Researcher: How does a binder grip a surface where exposed aromatic and aliphatic side chains lie among positive charges? That is the problem on this sulfurtransferase from Geomonas, and the binder is a nanobody.

The target sequence is: MEPKELLERMKRNKGPVIVDVRTGLEFRRGHICGAHHAPTWKIFLGLAKLPADRGTELVVTCEHGPRAQITQKILHSRGYHNVTLLSGHMAGWRRSGMPVVK

The starting nanobody is: EVQLLESGGGLVQAGDSLRLSCAASGRTSNIPPMGWFRQAPGKEREFVAAISWDDGDTYYADSVKGRFTISRDNAKNTVYLQMNSLKPEDTAIYYCAAFREYLDRRTNTLRPTLYWGQGTQVTVSS

Co-folded model of the target and the binder:
Amino acid sequence: MEPKELLERMKRNKGPVIVDVRTGLEFRRGHICGAHHAPTWKIFLGLAKLPADRGTELVVTCEHGPRAQITQKILHSRGYHNVTLLSGHMAGWRRSGMPVVK
Amino acid sequence: EVQLLESGGGLVQAGDSLRLSCAASGRTSNIPPMGWFRQAPGKEREFVAAISWDDGDTYYADSVKGRFTISRDNAKNTVYLQMNSLKPEDTAIYYCAAFREYLDRRTNTLRPTLYWGQGTQVTVSS
């Protein structure tokens, strides 16, 4: 999902659930408004709080891509079939001048 | 690459306290999240508690919440599990674990891995 598309959908209150799989420190230094923090170690261990409806649209982001890619695979294996990645992740989001909150 | 050295197990009475230690060593400046799992006789290994090294975020299994506390000592690269109000049901081999992500540069993919210690026996008698 492209950053502009995500931002426009969020503004219309029709955005996906945004899953940020970065560390706690990365998340607190700046994240997408409304993003759900679920670091990769919680995802792997099944400890992350995710929507009970496995059809929920999820957009997964990390800093550069690899953590989000493995998260998508793990979530798919657990029945989450509507999972996409944020193109460019948080590095791309900031590079595009998109808004962050702390 | 991360080596885990556990200590502190033993035989105690119900209601007693015990503190487990797990020292992490290795050639990394990026210490991974660490935690504790346990395995009772005839049961599968289960999650007990974990702590993120970078921000100190913690998580507990419901069965130990309020009784067990995970903490860290950055100077010693050591994670502790303080176990209070112990019950016979807490009897198990307790394993220290570290969560590690390995980047496979050929495919540019991450591979999550758990590293395990040898385990330390905790026995709680009635």

Modeller: The structures and binding effects are all predictions and may be mistaken. Numbering runs sequentially along each chain, without an antibody scheme. Each trial is compared with the baseline, the best design so far.

Researcher: What does Ala50Ser do in the nanobody's CDR2?

Modeller: It is computed to be unfavorable. Ala50 rests against the target's Trp41, and the variant has no reliable pose. A hydroxyl may be poorly suited to this nonpolar contact.

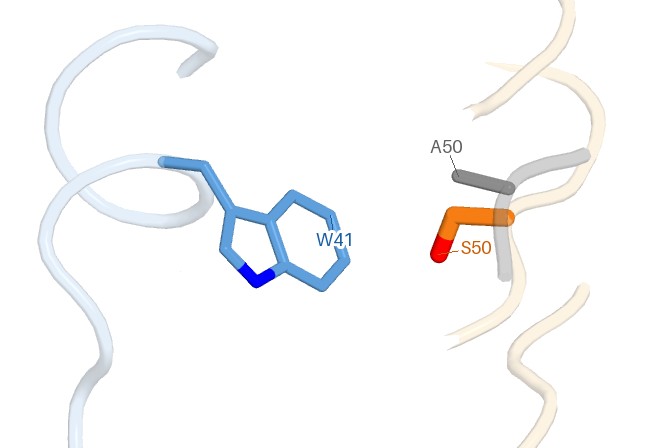
Ala50Ser beside the target's Trp41, with the old side chain gray, the new one orange and target residues blue. In every panel, a dashed line is a polar contact in that particular model; the text goes by what most predictions agree on, which may be fewer bonds.

Researcher: And Glu101Asp+Leu114Glu, in CDR3?

Modeller: Predicted affinity falls. Glu101 hydrogen-bonds to the target's Thr40, and Leu114 lies against its Phe44. Shorter reach or a charge beside the ring could be responsible, but the new pose is uncertain and the effects cannot be separated.

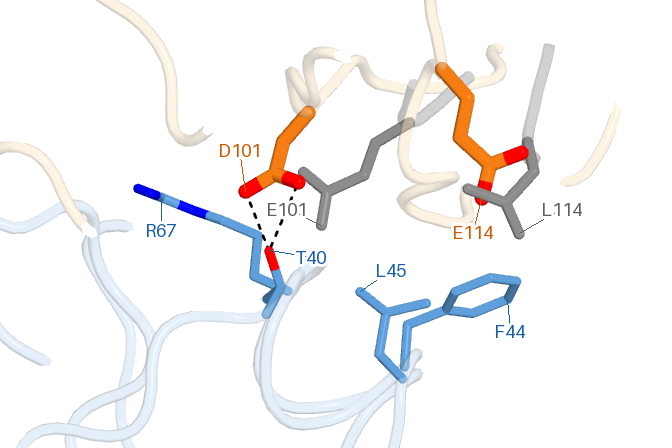
Glu101Asp+Leu114Glu with the target's Thr40, Phe44, Leu45 and Arg67.

Researcher: What about Tyr59Trp+Glu101Asp?

Modeller: That pair is inferior by the score. Tyr59, in CDR2, contacts the target's Leu47, and the variant cannot be placed with confidence. Asp101 is common to both pairs, which is suggestive, but it is never tested alone.

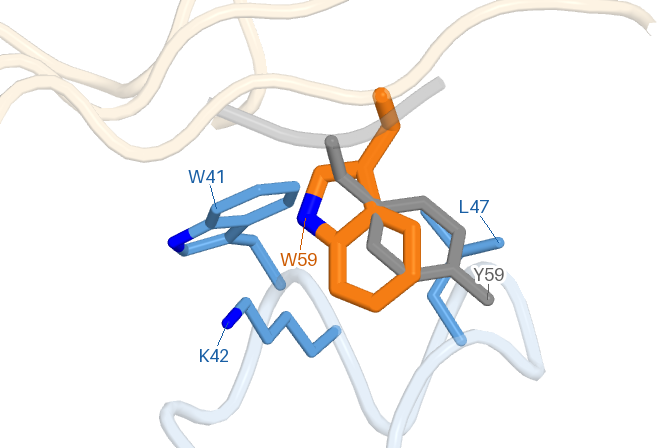
Tyr59Trp with the target's Trp41, Lys42 and Leu47.

Researcher: How does Asp54Phe fare in CDR2?

Modeller: It is expected to be a much weaker binder. Asp54 sits against the target's Leu25. A phenyl ring might seem a natural partner for leucine, but perhaps it is too bulky here; no dependable pose emerges to confirm that.

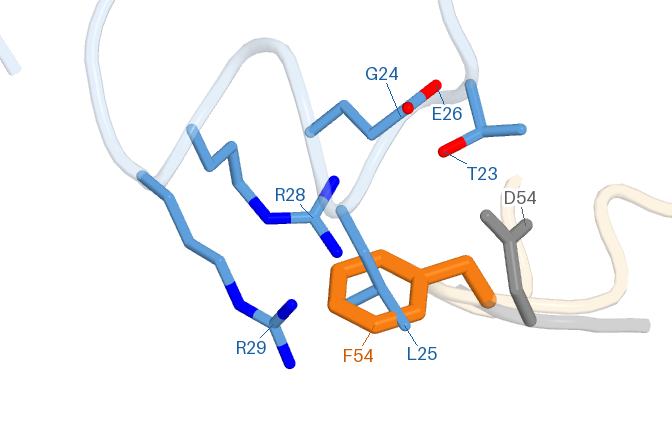
Asp54Phe laid onto the earlier design's pose, near the target's Gly24, Leu25 and Arg28.

Researcher: And next door, Asp55Pro?

Modeller: It is expected to reduce affinity. Asp55 lies against the target's Arg28 and forms a salt bridge with it. Proline removes the charge and constrains the backbone, and either could matter, though the variant's pose is unresolved.

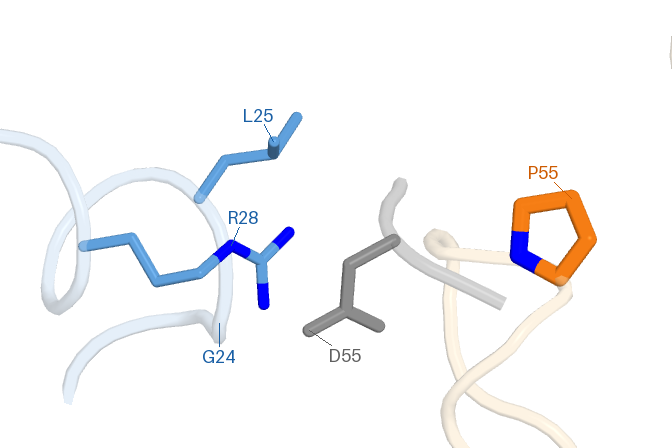
Asp55Pro laid onto the earlier design's pose, with the target's Gly24, Leu25 and Arg28.

Researcher: What happens with Pro33Ala in CDR1?

Modeller: Predicted affinity rises sharply, and this becomes the baseline. Both proline and alanine contact the target's Trp41, so the contacts don't explain the gain. A smaller residue or a freer backbone may let the loop settle against the indole.

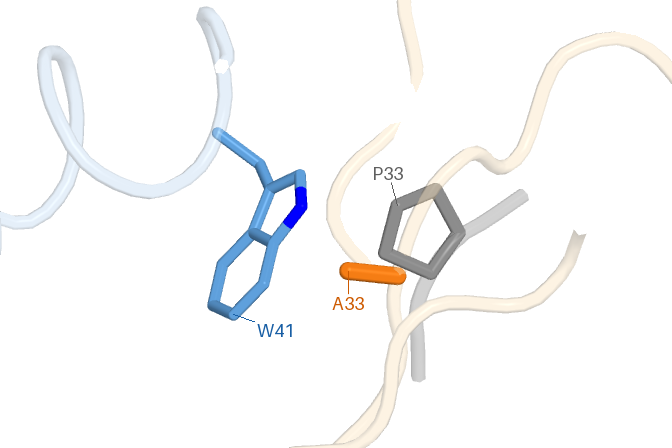
Pro33Ala beside the target's Trp41.

Researcher: With Ala33 in place, what does Leu114Lys do?

Modeller: It is computed to be strongly unfavorable. In this baseline Leu114 meets the target's Leu45, whereas lysine finds no lasting partner. The nanobody's Pro32 and Tyr59 gain contacts, but its Asp57 loses a salt bridge to the target's Lys42, and its Asp55 and Phe99 lose some packing. A charge on this greasy patch seems to shift the whole interface.

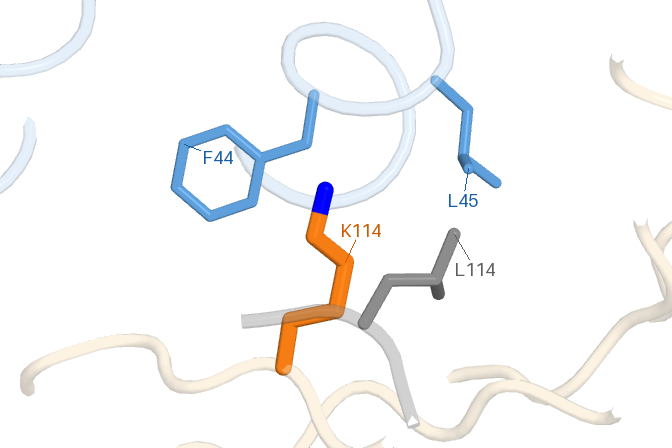
Leu114Lys with the target's Phe44 and Leu45.

Researcher: And Leu110Gln, also in CDR3?

Modeller: It is far inferior by the score. Glutamine touches the same target residues as leucine: Pro66, Arg67 and Ile70. Elsewhere, Asp55 comes away from the target's Leu25, and Leu114 from its Leu45. The cost may lie in that wider shift, since the local contacts don't account for it.

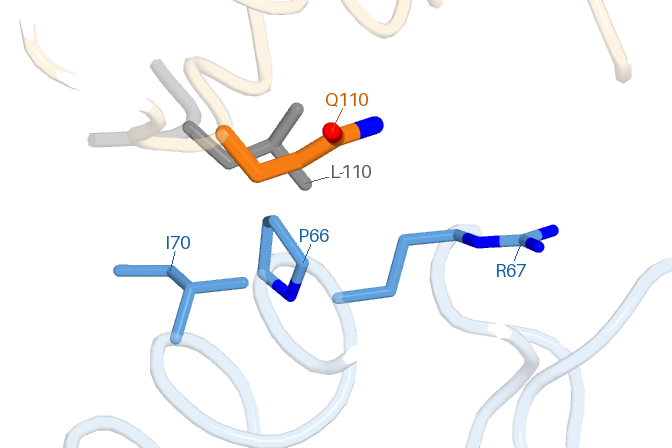
Leu110Gln with the target's Pro66, Arg67 and Ile70.

Researcher: What does Tyr59Glu bring?

Modeller: It is expected to enhance affinity and is carried forward. Tyrosine contacts only the target's Leu47; glutamate also reaches its Trp41 and Lys42, forming a salt bridge with the lysine. That charge pairing plausibly drives the gain. Asp54 also gains a hydrogen bond to the target's Gly24 backbone and Leu114 meets its Phe44, while Asp55 leaves its Leu25.

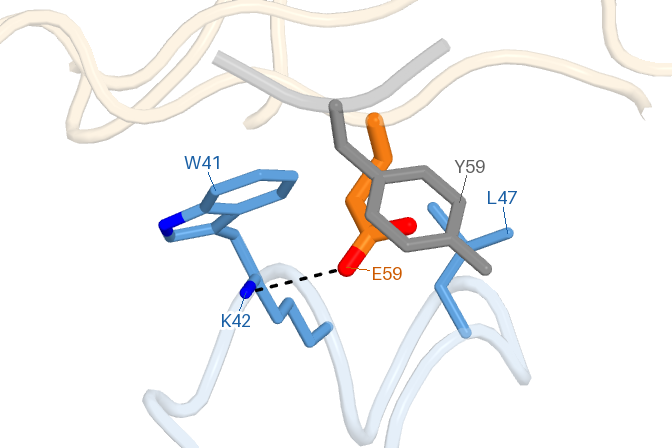
Tyr59Glu with the target's Trp41, Lys42 and Leu47.

Researcher: How about Pro112Gln+Thr113Ser in CDR3?

Modeller: This is expected to be a stronger binder, and both replacements join the baseline. Gln112 keeps proline's contacts with the target's Phe44 and Ile70, and Ser113 grazes that Phe44, where threonine had no steady partner. Glu101 now nestles against the target's Thr40 and Arg67. The loop may sit more snugly, but neither replacement can be credited alone.

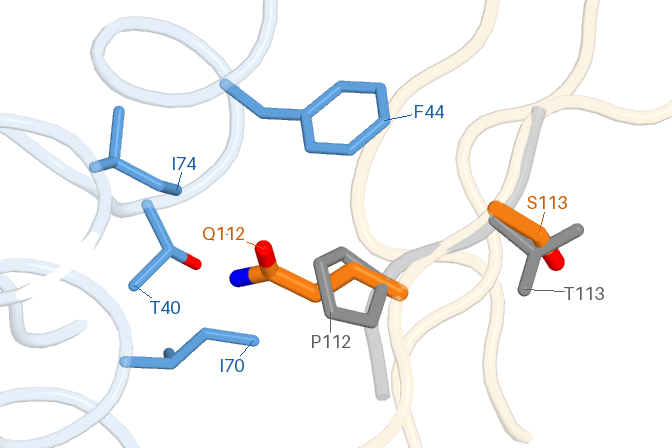
Pro112Gln+Thr113Ser with the target's Thr40, Phe44, Ile70 and Ile74.

Researcher: What of Asn30Ser+Leu110Asn?

Modeller: Predicted affinity is about unchanged, so the baseline stays. Position 30, in CDR1, makes no consistent contact either way, and Asn110 keeps leucine's partners on the target: Pro66, Arg67 and Ile70. Polarity alone therefore seems not to explain the glutamine result; length or the different baseline may matter.

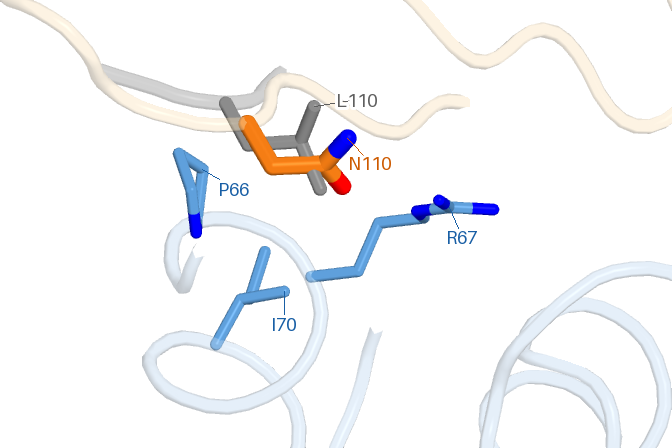
Leu110Asn with the target's Pro66, Arg67 and Ile70.

Researcher: And Glu101Gln?

Modeller: It is computed to be roughly neutral. Glutamine keeps the hydrogen bond to the target's Thr40, though it loses the packing against Thr40 and Arg67. The negative charge appears dispensable.

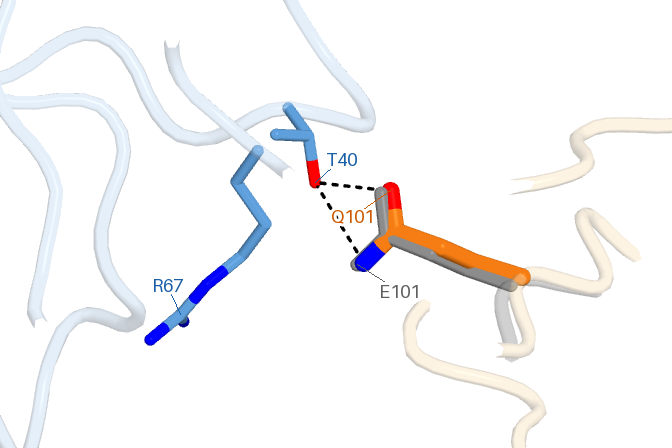
Glu101Gln with the target's Thr40 and Arg67.

Researcher: What does Ala33Leu do?

Modeller: Predicted affinity falls. Leucine still touches the target's Trp41, but Ala50 loses its hold on that ring, and Glu101 slips off the target's Arg67. With alanine ahead of both proline and leucine, space here looks limited.

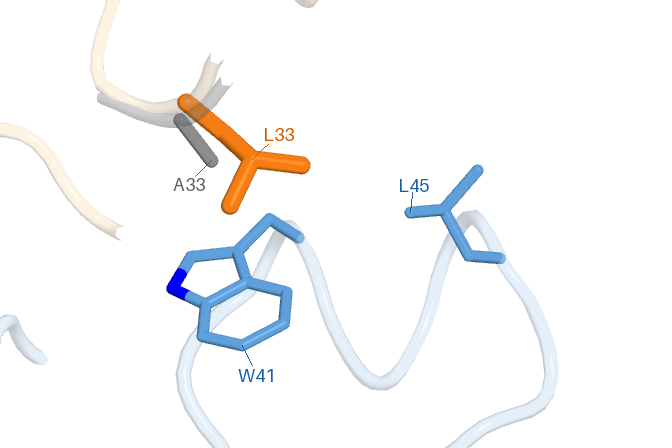
Ala33Leu with the target's Trp41 and Leu45.

Researcher: And Glu59Tyr+Leu110Asn?

Modeller: The pair is inferior by the score. Tyr59 retains only the target's Trp41, giving up its Leu47 and the salt bridge to its Lys42. Asn110 keeps leucine's contacts, and Asp55 regains the target's Leu25. Since Asn110 is tolerated alongside Ser30, losing glutamate is the likelier cause.

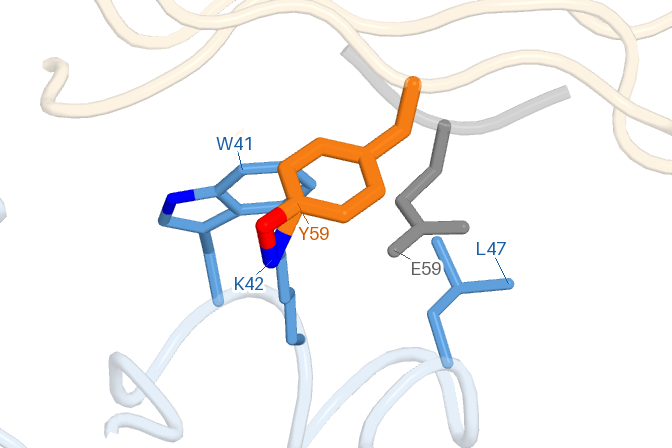
Glu59Tyr with the target's Trp41, Lys42 and Leu47.

Researcher: How does Pro32Ala compare, in CDR1?

Modeller: It is about level by the score. Proline has no stable contact, and alanine merely brushes the target's Trp41, so this position seems peripheral.

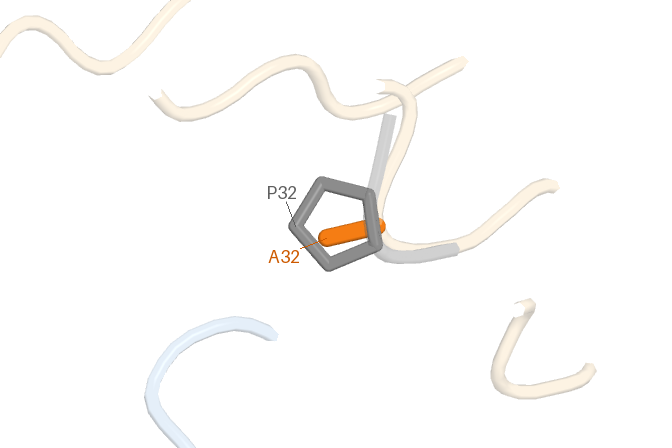
Pro32Ala, with no target residue close enough to be drawn.

Researcher: And Leu103Tyr in CDR3?

Modeller: It is expected to leave affinity much the same. Leucine just skims the target's Pro66, while tyrosine rests on it. Evidently a fuller contact need not bring a predicted gain.

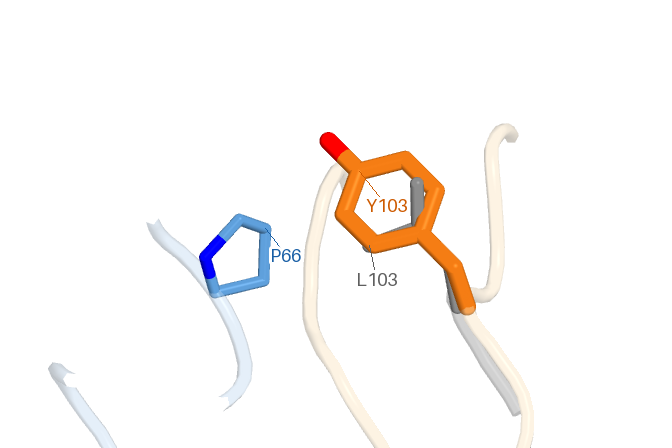
Leu103Tyr beside the target's Pro66.

Researcher: What about Asn30Ser+Glu101Gln?

Modeller: Together they are computed to be essentially neutral. Position 30 stays out of steady contact, and Gln101 again keeps the hydrogen bond to the target's Thr40 while shedding glutamate's packing.

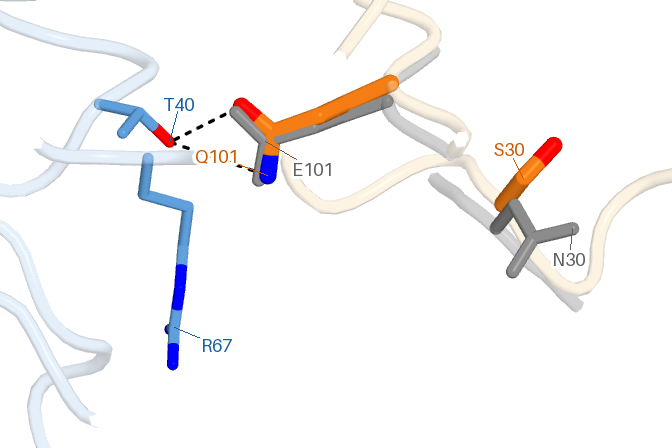
Asn30Ser+Glu101Gln with the target's Thr40 and Arg67.

Researcher: And Ala50Val?

Modeller: Predicted affinity holds about steady, and alanine stays. Valine keeps the target's Trp41 and adds its Leu45, while the nanobody's Asp57 also meets the tryptophan. Set beside the serine result, this suggests that being nonpolar matters more here than a little extra size.

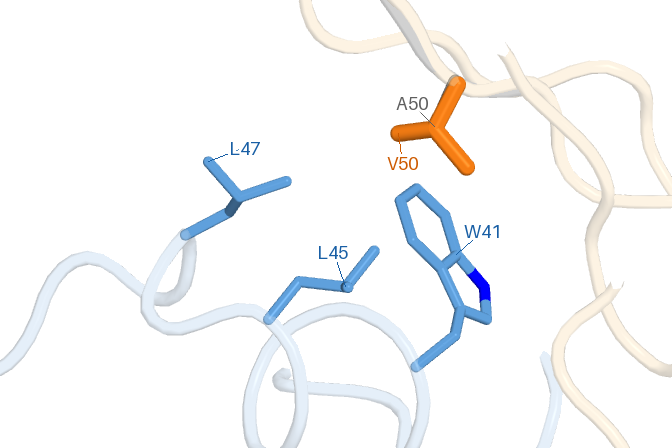
Ala50Val with the target's Trp41, Leu45 and Leu47.

Researcher: Which design comes out best overall?

Modeller: The one carrying Pro33Ala+Tyr59Glu+Pro112Gln+Thr113Ser. It is far superior to the start by the score, and its interface is predicted with confidence.

Its sequence is: EVQLLESGGGLVQAGDSLRLSCAASGRTSNIPAMGWFRQAPGKEREFVAAISWDDGDTEYADSVKGRFTISRDNAKNTVYLQMNSLKPEDTAIYYCAAFREYLDRRTNTLRQSLYWGQGTQVTVSS

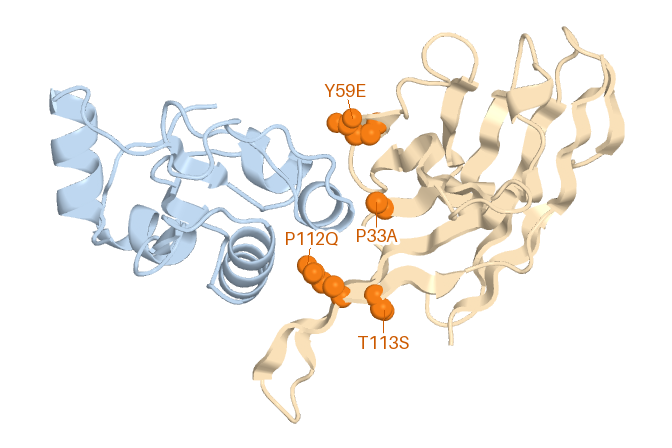
The final complex, with the target pale blue, the nanobody pale orange and side chains that differ from the start as orange spheres.

Researcher: So what does this target want from a binder?

Modeller: The predictions favor compact nonpolar side chains around the target's Trp41: alanine at nanobody position 33, and alanine or valine at 50. The nanobody's Phe99 and Leu114 cover the target's hydrophobic ridge of Trp41, Phe44 and Leu45, and its framework Phe47 meets the target's Leu47.

Around that core they favor CDR2 acids, with Asp55 pairing with the target's Arg28, Asp57 and Glu59 with its Lys42, and Asp54 hydrogen-bonding to its Thr23 and the backbone of Gly24 and Leu25. In CDR3 they favor glutamate or glutamine at 101 to reach the target's Thr40, leucine at 110 with asparagine apparently tolerated, and Gln112 together with Ser113.

They disfavor bulk at nanobody positions 33 and 54, serine at 50, proline at 55, glutamine at 110 and charge at 114.